# Edits to a minibinder against a YkgJ family cysteine cluster protein

The target was a YkgJ family cysteine cluster protein from Candidatus Hadarchaeia.

Target sequence: MNLRYPKNVHFECQRCAKCCGDGSHRGRNILLLEPEVKQISEATGSRPLSFASHSSSVQPYRYRMKKRGGKCVFLYGKACRIYKTRPLICNFYPFSLKRCNNGYKFEVSQECPGIGLGSALKESDFKEMFEKARKILQSS

Starting binder: NMNDEEEDAALTLTIIMLLSEYGDSSFKTEAEIDAFFEEEAKLFSPKYRKKMKKRKENFKKEFRAQ

A model of the two together, with the target as the first chain:
């Protein structure tokens, strides 16, 4: 199994909030791990079930972020109230993994205006992103 | 090349990222869910088959409840 990386990718978050809610052509369901719910709860003083509902579609995920008018409950205008403690799915955006015949590849969402801006991402940046995600998943 | 732990993480990330953007409404029938998970399972070693089947059944259970 191989993990393939895009080349010549520049990225800097523009705080556009497109990852924080449903779009015109796709839904946005922010799945949450129990440690992520705990971290958000501690950072905000909010009880878990005030901002998340139960979901068990894909272990180890057990929660789903609530939405208000199709947008994350922590989104105020274009400001995410929990930006520093964003869950894994939000930290990975605009990147995702897709299956291919020889393993997996990182893909870049077409919708993100931060693509093409900021610093160039190296293979080591994608490896680090994957390794951080792996560690969170293992500890859950 | 990935070890077993890395492969399990990659599978999990792939599925949750797909579900985060498609949501439950991305599938109209249980047959579509079956096809998705069966296609994904073909790319893993047989030792993950039980885990993949459990994930599929849990997903179908939530699909029916909507």
């Amino acid at each position: 199994m191989n993990l393939r990386y895009p080349k010549n990718v520049h990225f800097e978050c523009q705080r556009c909030a497109k990852c924080c809610g449903d779009g015109s052509h796709r839904g946005r369901n922010i799945l949450l791990l129990e440690p992520e719910v705990k971290q958000i709860s501690e950072a905000t003083g909010s009880r878990p079930l005030s901002f998340a509902s139960h979901s068990s579609s894909v272990q180890p995920y057990r929660y789903r972020m609530k939405k208000r008018g199709g947008k994350c409950v922590f989104l105020y205008g274009k400001a995410c109230r929990i930006y520093k403690t964003r869950p894994l799915i939000c930290n990975f955006y605009p990147f995702s993994l897709k299956r291919c015949n020889n393993g997996y590849k990182f893909e870049v969402s077409q919708e993100c205006p931060g693509i093409g801006l900021g610093s160039a991402l190296k293979e080591s940046d994608f490896k680090e992103m994957f390794e951080k995600a792996r560690k969170i998943l293992q500890s859950s | 090349n990935m070890n077993d732990e890395e492969e399990d993480a990659a599978l999990t990330l792939t599925i949750i990222m797909l579900l985060s953007e498609y949501g439950d409404s991305s599938f109209k029938t249980e047959a579509e869910i079956d096809a998705f998970f069966e296609e994904e399972a073909k790319l893993f070693s047989p030792k993950y088959r039980k885990k993949m089947k459990k994930r599929k059944e849990n997903f179908k259970k939530e699909f029916r409840a909507q």

All structures and binding effects described here were predicted by computer, and none was measured.

## F59L

The first variant was made from the starting binder, which served as the parent, meaning the best design so far. F59L replaced an aromatic ring in helix 3 that rested against target S57. The edit yielded a binder predicted to be about equivalent to the parent.

L59 made no lasting contact with the target, so the ring's contact with this small polar loop residue had probably contributed little. The edit was not kept.

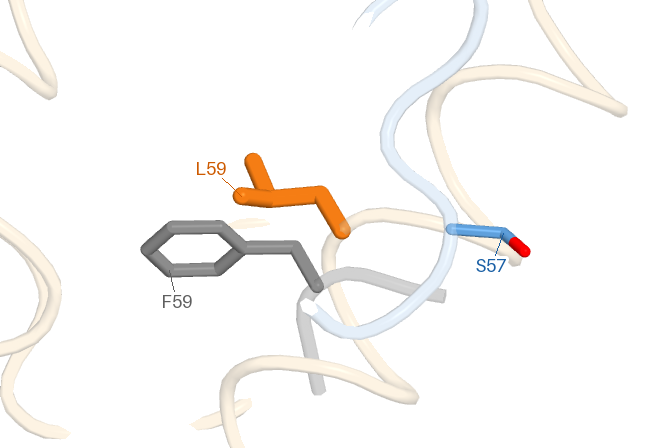
F59L beside target S57, with the old side chain in gray, the new one in orange and the target residue in blue. Each close-up shows one of several predicted models, with close polar atoms joined by dashes; a bond that most other predictions lack is treated as absent in the text.

## E6D

E6D shortened an acidic side chain in helix 1 that lay against target F130 and R134, close to the like charge of target E131. Engineered into the parent, it loosened predicted binding.

The variant could not be placed on the target with confidence, leaving its contacts unknown. Aspartate has less carbon surface to pack with and is less suited to a helix, either of which might explain the loss. E6 stayed.

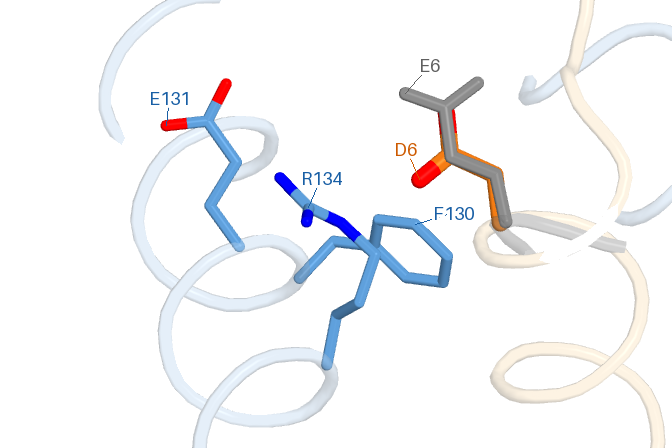
E6D with target F130, E131 and R134.

## T14V

In helix 1, T14 only grazed target L97, K98, R99 and Y104, all on strands. T14V exchanged its hydroxyl for a methyl group. Taken on its own, the edit appeared roughly neutral for predicted binding.

V14 settled against target L97, K98 and Y104, and binder M17 also reached L97. Meanwhile, target M1 lost its backbone hydrogen bond with binder M2 and its contact with binder E7. The gains and losses may have cancelled, and the parent was unchanged.

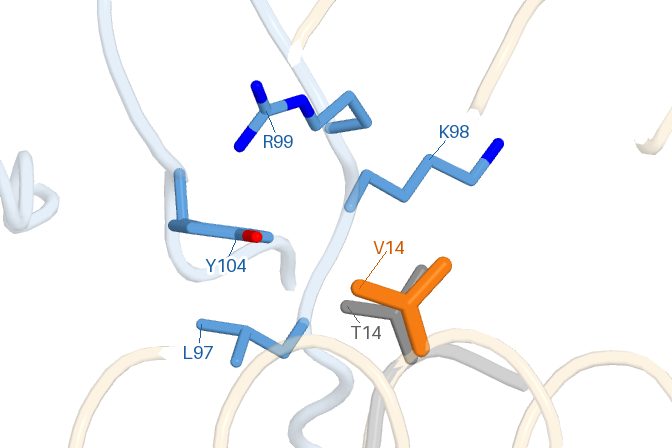
T14V with target L97, K98, R99 and Y104.

## M2A and A10Y

M2A trimmed a loop residue that touched target M1 and Y104 and shared a backbone hydrogen bond with M1. A10Y enlarged a helix 1 residue lying against target Y104 and F130. The predicted effect of the pair was weaker binding.

No reliable bound arrangement emerged. Tyrosine may have been too large for the space beside two aromatic rings, or the methionine's packing may have been missed, but the two effects could not be separated. Neither edit was kept.

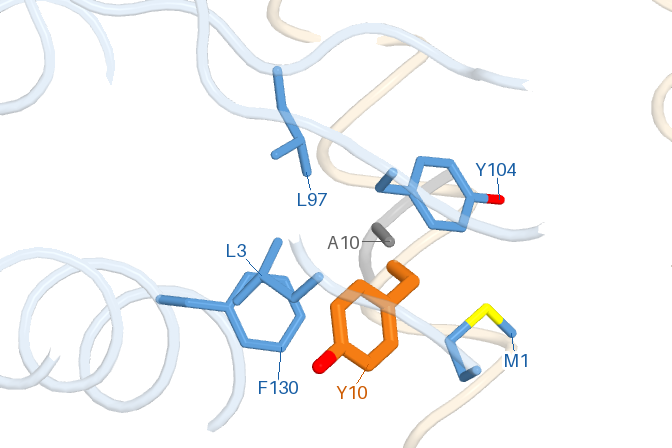
A10Y with target M1, L3, L97, Y104 and F130.

## S20E

S20 in helix 1 touched target I89, and its backbone formed a hydrogen bond with that of target N29. S20E put a longer, charged side chain there. In the prediction, this reduced binding.

The variant's position on the target was uncertain. Where two backbones approach so closely, a glutamate may lack room, and its charge would be poorly accommodated beside isoleucine. S20 was retained.

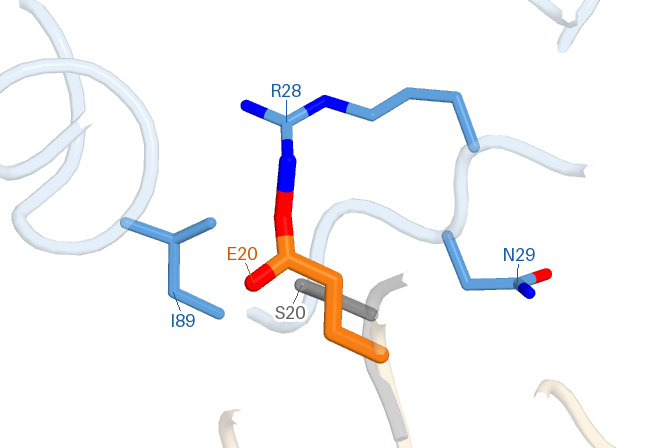
S20E with target R28, N29 and I89.

## E21P

E21P altered the next residue of helix 1, which leaned on target R26 and paired with target G27 through a backbone hydrogen bond. Introducing the proline lowered the binder's predicted affinity.

The modelled complex was too uncertain to assign contacts. Proline restricts the backbone and has no amide hydrogen, so it plausibly disturbed the helix or its pairing with the target loop. The edit was dropped.

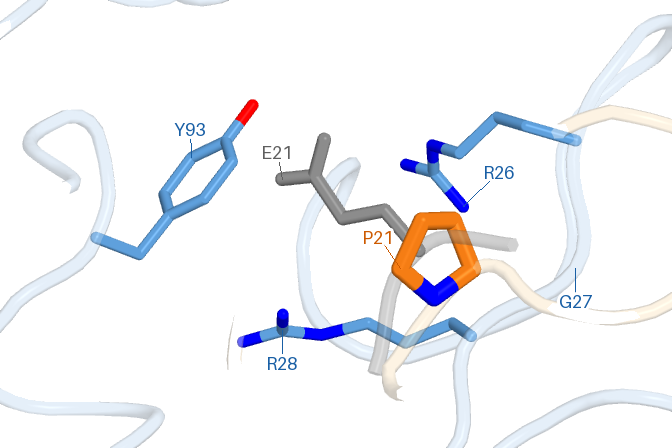
E21P with target R26, G27, R28 and Y93.

## L13N

L13 projected from helix 1 into a cluster formed by target L88, L97, F130, A133 and L137. L13N substituted a polar amide of similar shape. It yielded a far looser binder in the prediction.

There was no dependable pose to inspect. An amide buried among nonpolar side chains gives up hydrogen bonds to water with little in return, so the edit probably removed a central hydrophobic anchor. The parent kept its leucine.

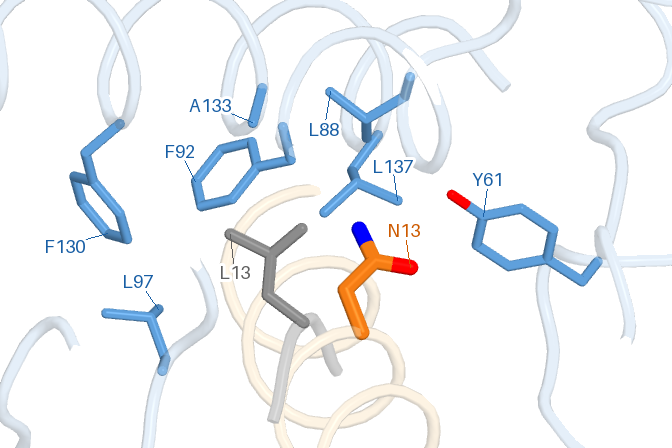
L13N overlaid on the parent's pose, among target residues including L88, L97, F130, A133 and L137.

## L11F

L11F placed an aromatic ring at a helix 1 position that only brushed target Y104. Engineered into the parent, it greatly tightened predicted binding.

F11 still only brushed Y104, so its own contacts did not explain the gain. Elsewhere, binder T14 came to rest on target L97, and binder N58 formed a hydrogen bond to the backbone of target S56. Binder S20 and E62 lost their packing against target I89 and S56, respectively. The ring may have acted within the binder, adjusting how its helices met the target. This variant became the parent.

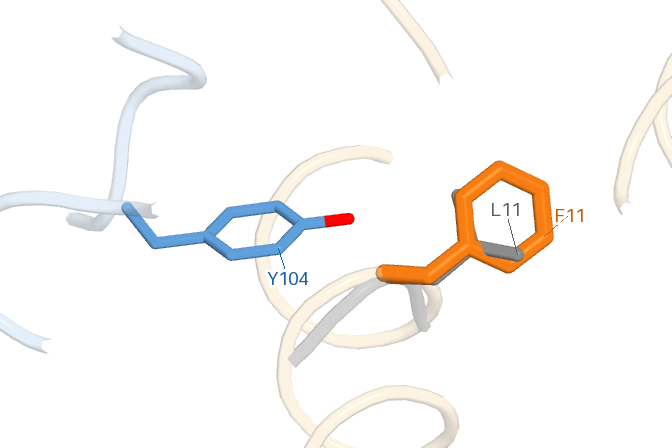
L11F beside target Y104.

## E7S and M17S

Two helix 1 residues became serine: E7, which touched target M1, and M17, which lay against target F92 and S96. Taken together, the edits appeared to strongly disfavor binding in the prediction.

S7 made only glancing contact with target Y104, as did S17 with target S96 and L97. Binder I16 also lost contact with target V58. Empty space beside F92 was a plausible cause, although the change at position 7 or a helix weakened by two serines could also have contributed. Both edits were discarded.

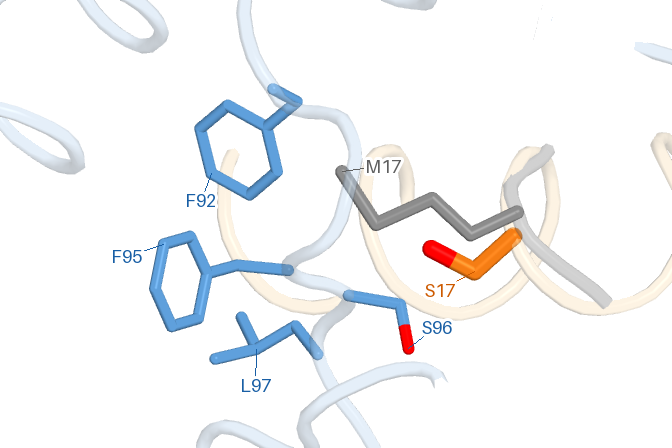
M17S with target F92, F95, S96 and L97.

## F44Y and R55M

F44Y added a hydroxyl to a loop residue resting on target R99 and Y104. R55M removed the charge from a helix 3 residue that touched target V58 and formed a hydrogen bond to the backbone of target Q59. The expected effect of the pair was stronger binding.

Y44 kept the same partners, while M55 kept V58 and gave up the hydrogen bond. With no new contact to account for the gain, the reason was uncertain. Methionine may have suited the nonpolar valine better, or tyrosine the polar surroundings of R99. Neither edit could be credited alone, and both joined L11F in the parent.

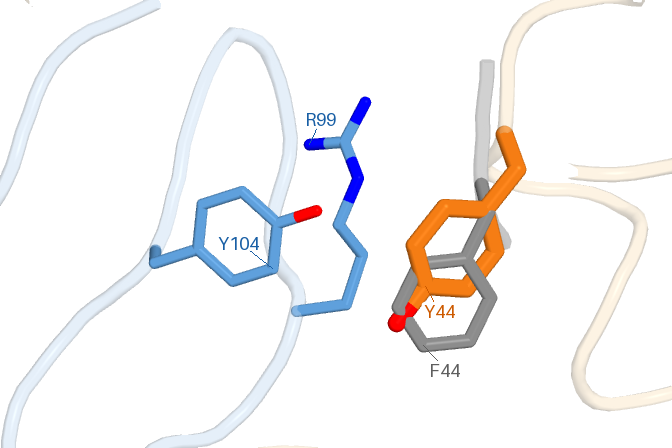
F44Y with target R99 and Y104.

## T14M

In this parent, T14 of helix 1 sat against target L97, K98 and Y104. T14M lengthened the side chain. Introducing it lowered the computed affinity.

M14 kept those partners and added target R99. Binder L13 gained target F92, and binder M17 gained target I89 and Y93. However, binder A9, L13 and Y44 lost target F130, L137 and Y104, respectively. Since the compact valine had been tolerated earlier, methionine's length probably shifted the binder away from useful contacts. T14 stayed.

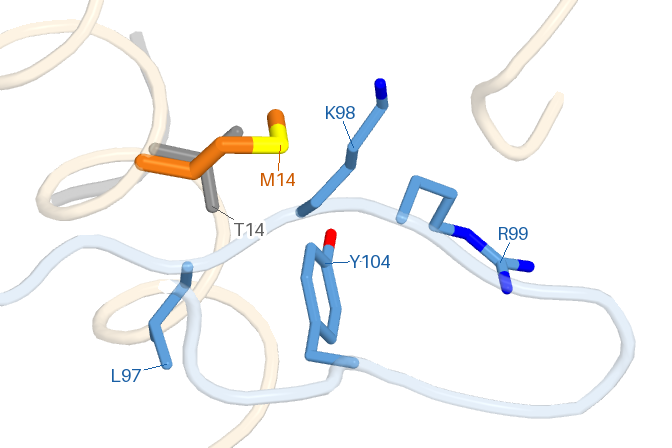
T14M with target L97, K98, R99 and Y104.

## I15V

I15V removed one carbon from a helix 1 side chain in contact with target V58. It yielded a binder with about the same predicted affinity as the parent.

V15 still reached V58, which suggested that the smaller branched side chain was enough for this contact. The edit was not carried forward.

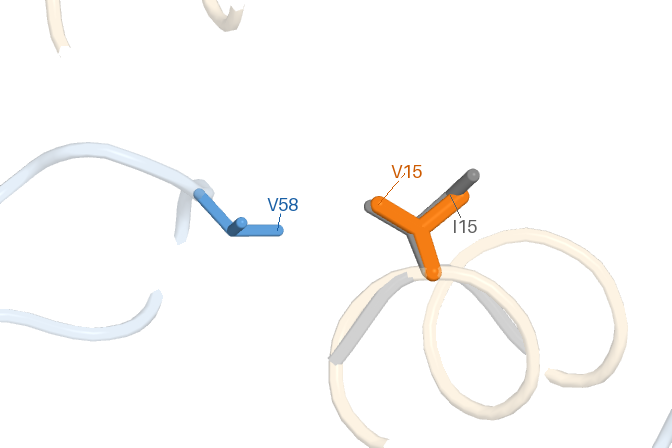
I15V beside target V58.

## E7W and I16L

E7W put a large ring where the glutamate had touched target M1. Also in helix 1, I16L changed the branching of a side chain nestled among target L31, V58, Y61 and I89. Engineered into the parent, the pair loosened modelled binding.

W7 lay against target N2, G103 and Y104, while L16 lost V58 and kept its other partners. Binder M2 left target M1 and Y104 for N2 and F130, and its hydrogen bonding moved from M1 to N2. Tryptophan may have displaced the binder's N-terminus, or leucine may have fitted its pocket less well. Neither edit was tested alone, and neither was kept.

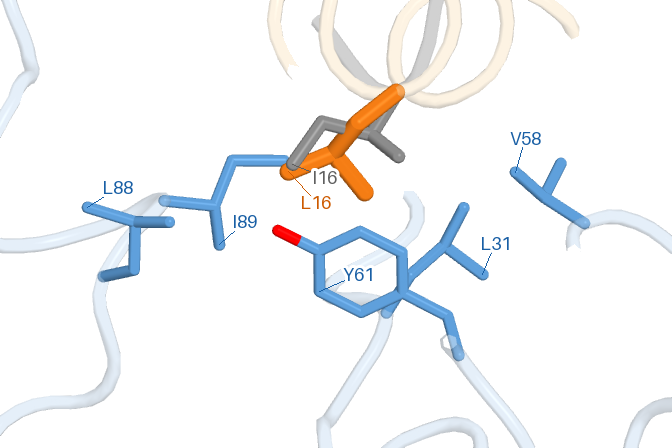
I16L with target L31, V58, Y61, L88 and I89.

## L43Y

L43 in helix 2 engaged target R99 through both packing and a backbone hydrogen bond. L43Y made the side chain aromatic. Taken on its own, the edit appeared neutral for predicted binding.

Y43 preserved both interactions and found no new partner, so the ring seemed to offer nothing beyond leucine. The parent remained as it was.

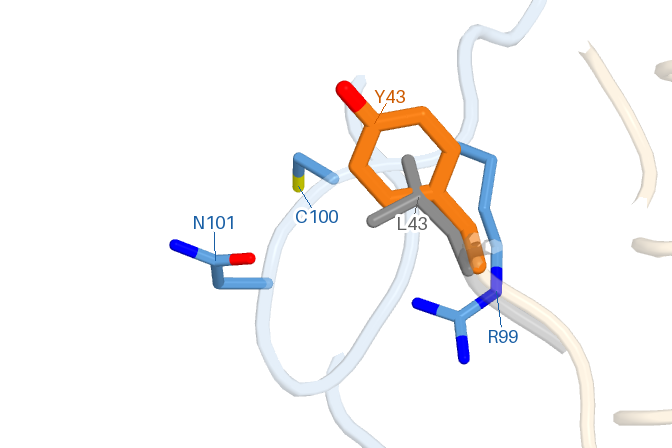
L43Y with target R99, C100 and N101.

## L43K

L43K replaced the same leucine, putting a positive charge beside target R99. Binding was predicted to become neither notably stronger nor weaker.

K43 also retained the packing and the hydrogen bond. Lysine can pack with its carbon chain while holding its charge in water, and a backbone bond needs no particular side chain. That would explain why leucine, tyrosine and lysine fared alike. L43 stayed.

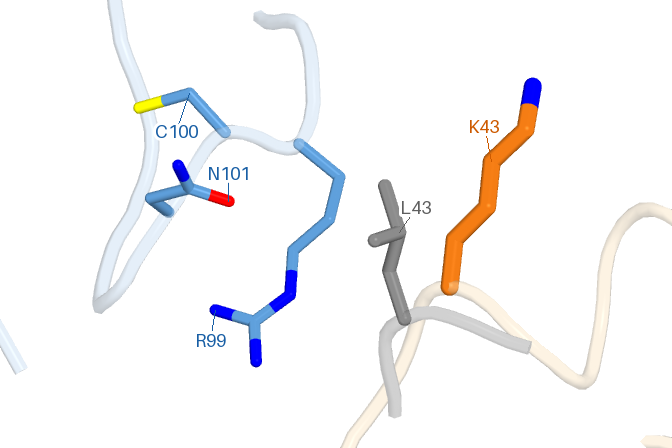
L43K with target R99, C100 and N101.

## D24P

D24, in the loop after helix 1, formed a salt bridge with target R64. D24P exchanged its charge for a rigid ring. In the prediction, this boosted binding.

P24 scarcely reached R64. Binder E62 gained a hydrogen bond to target S57, while binder N58 lost its contact with that serine. Proline may have held the loop in a shape suited to binding, outweighing the lost salt bridge, though the contacts alone did not establish this. D24P entered the parent.

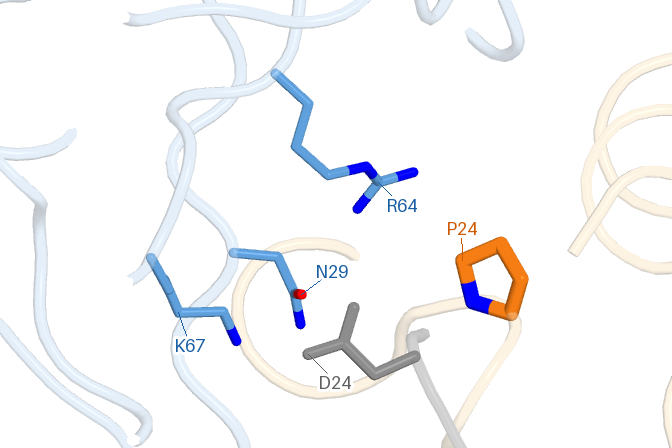
D24P with target N29, R64 and K67.

## M55I

M55I put a branched side chain at the helix 3 position resting on target V58. Introducing it kept the predicted affinity about the same.

I55 still touched V58. Binder N58 regained target S57, and binder A9 lost target F130. Either nonpolar residue seemed able to cover the valine, and M55 was retained.

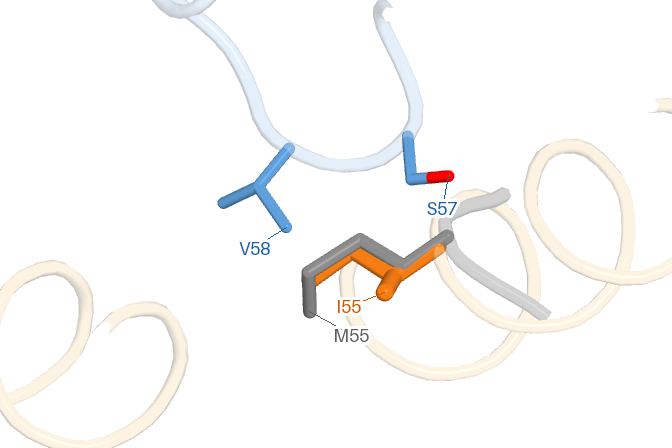
M55I with target S57 and V58.

## M17H

M17H placed a polar ring where the helix 1 methionine met target F92 and S96. It yielded a binder computed to be roughly equivalent to the parent.

H17 kept both contacts and added a hydrogen bond to the backbone of target L97. That bond may only have repaid the cost of taking a polar ring out of water. Alongside the double serine variant, this suggested that filling the space mattered more than having methionine itself. The edit was not adopted.

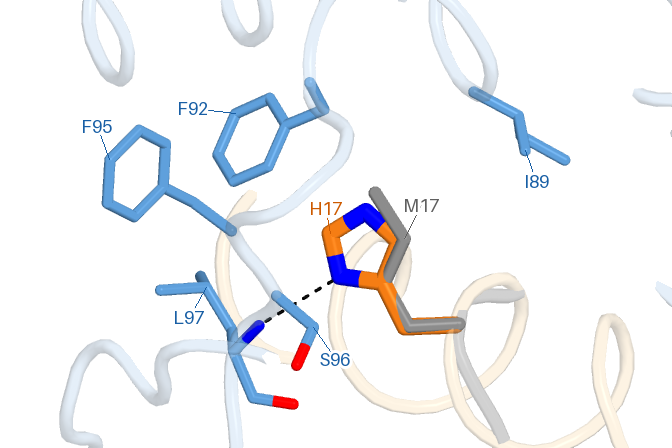
M17H with target I89, F92, F95, S96 and L97.

## The design with L11F, D24P, F44Y and R55M

The best design overall carried these four edits and was predicted to bind far better than the starting binder, with a confidently modelled interface.

Final sequence: NMNDEEEDAAFTLTIIMLLSEYGPSSFKTEAEIDAFFEEEAKLYSPKYRKKMKKMKENFKKEFRAQ

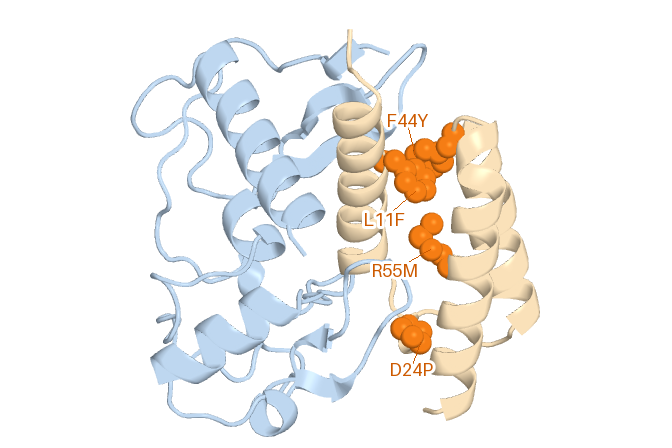
The whole final complex, with the target in pale blue, the binder in pale orange and the side chains that differ from the start as orange spheres.

## What this target wants from a binder

The predictions favored a largely nonpolar face on helix 1. At its center, binder L13 met target L97, F130, A133 and L137, and binder I16 met target L31, V58, Y61 and I89. Position 17 accepted methionine or histidine, both large enough to reach target F92. Compact threonine or valine suited position 14 against the target's strands, and isoleucine or valine suited position 15. Toward the ends of the helix, glutamate was preferred to aspartate at position 6, while binder S20 and E21 paired with the backbone of target N29 and G27.

Around this core, the predictions favored phenylalanine at 11 and proline at 24, although both made little direct contact. They also favored Y44, against target R99 and Y104, in combination with methionine or isoleucine at 55, against target V58. Binder E62 supplied hydrogen bonds to target S55 and S57 and a salt bridge to R64, but was never varied. Positions 43 and 59 tolerated the replacements tried.

The clearest predicted liability was polar asparagine at position 13. Others to avoid were a long side chain at 14, glutamate at 20 and proline at 21. The combinations M2A with A10Y, E7S with M17S, and E7W with I16L were also disfavored, though only as pairs.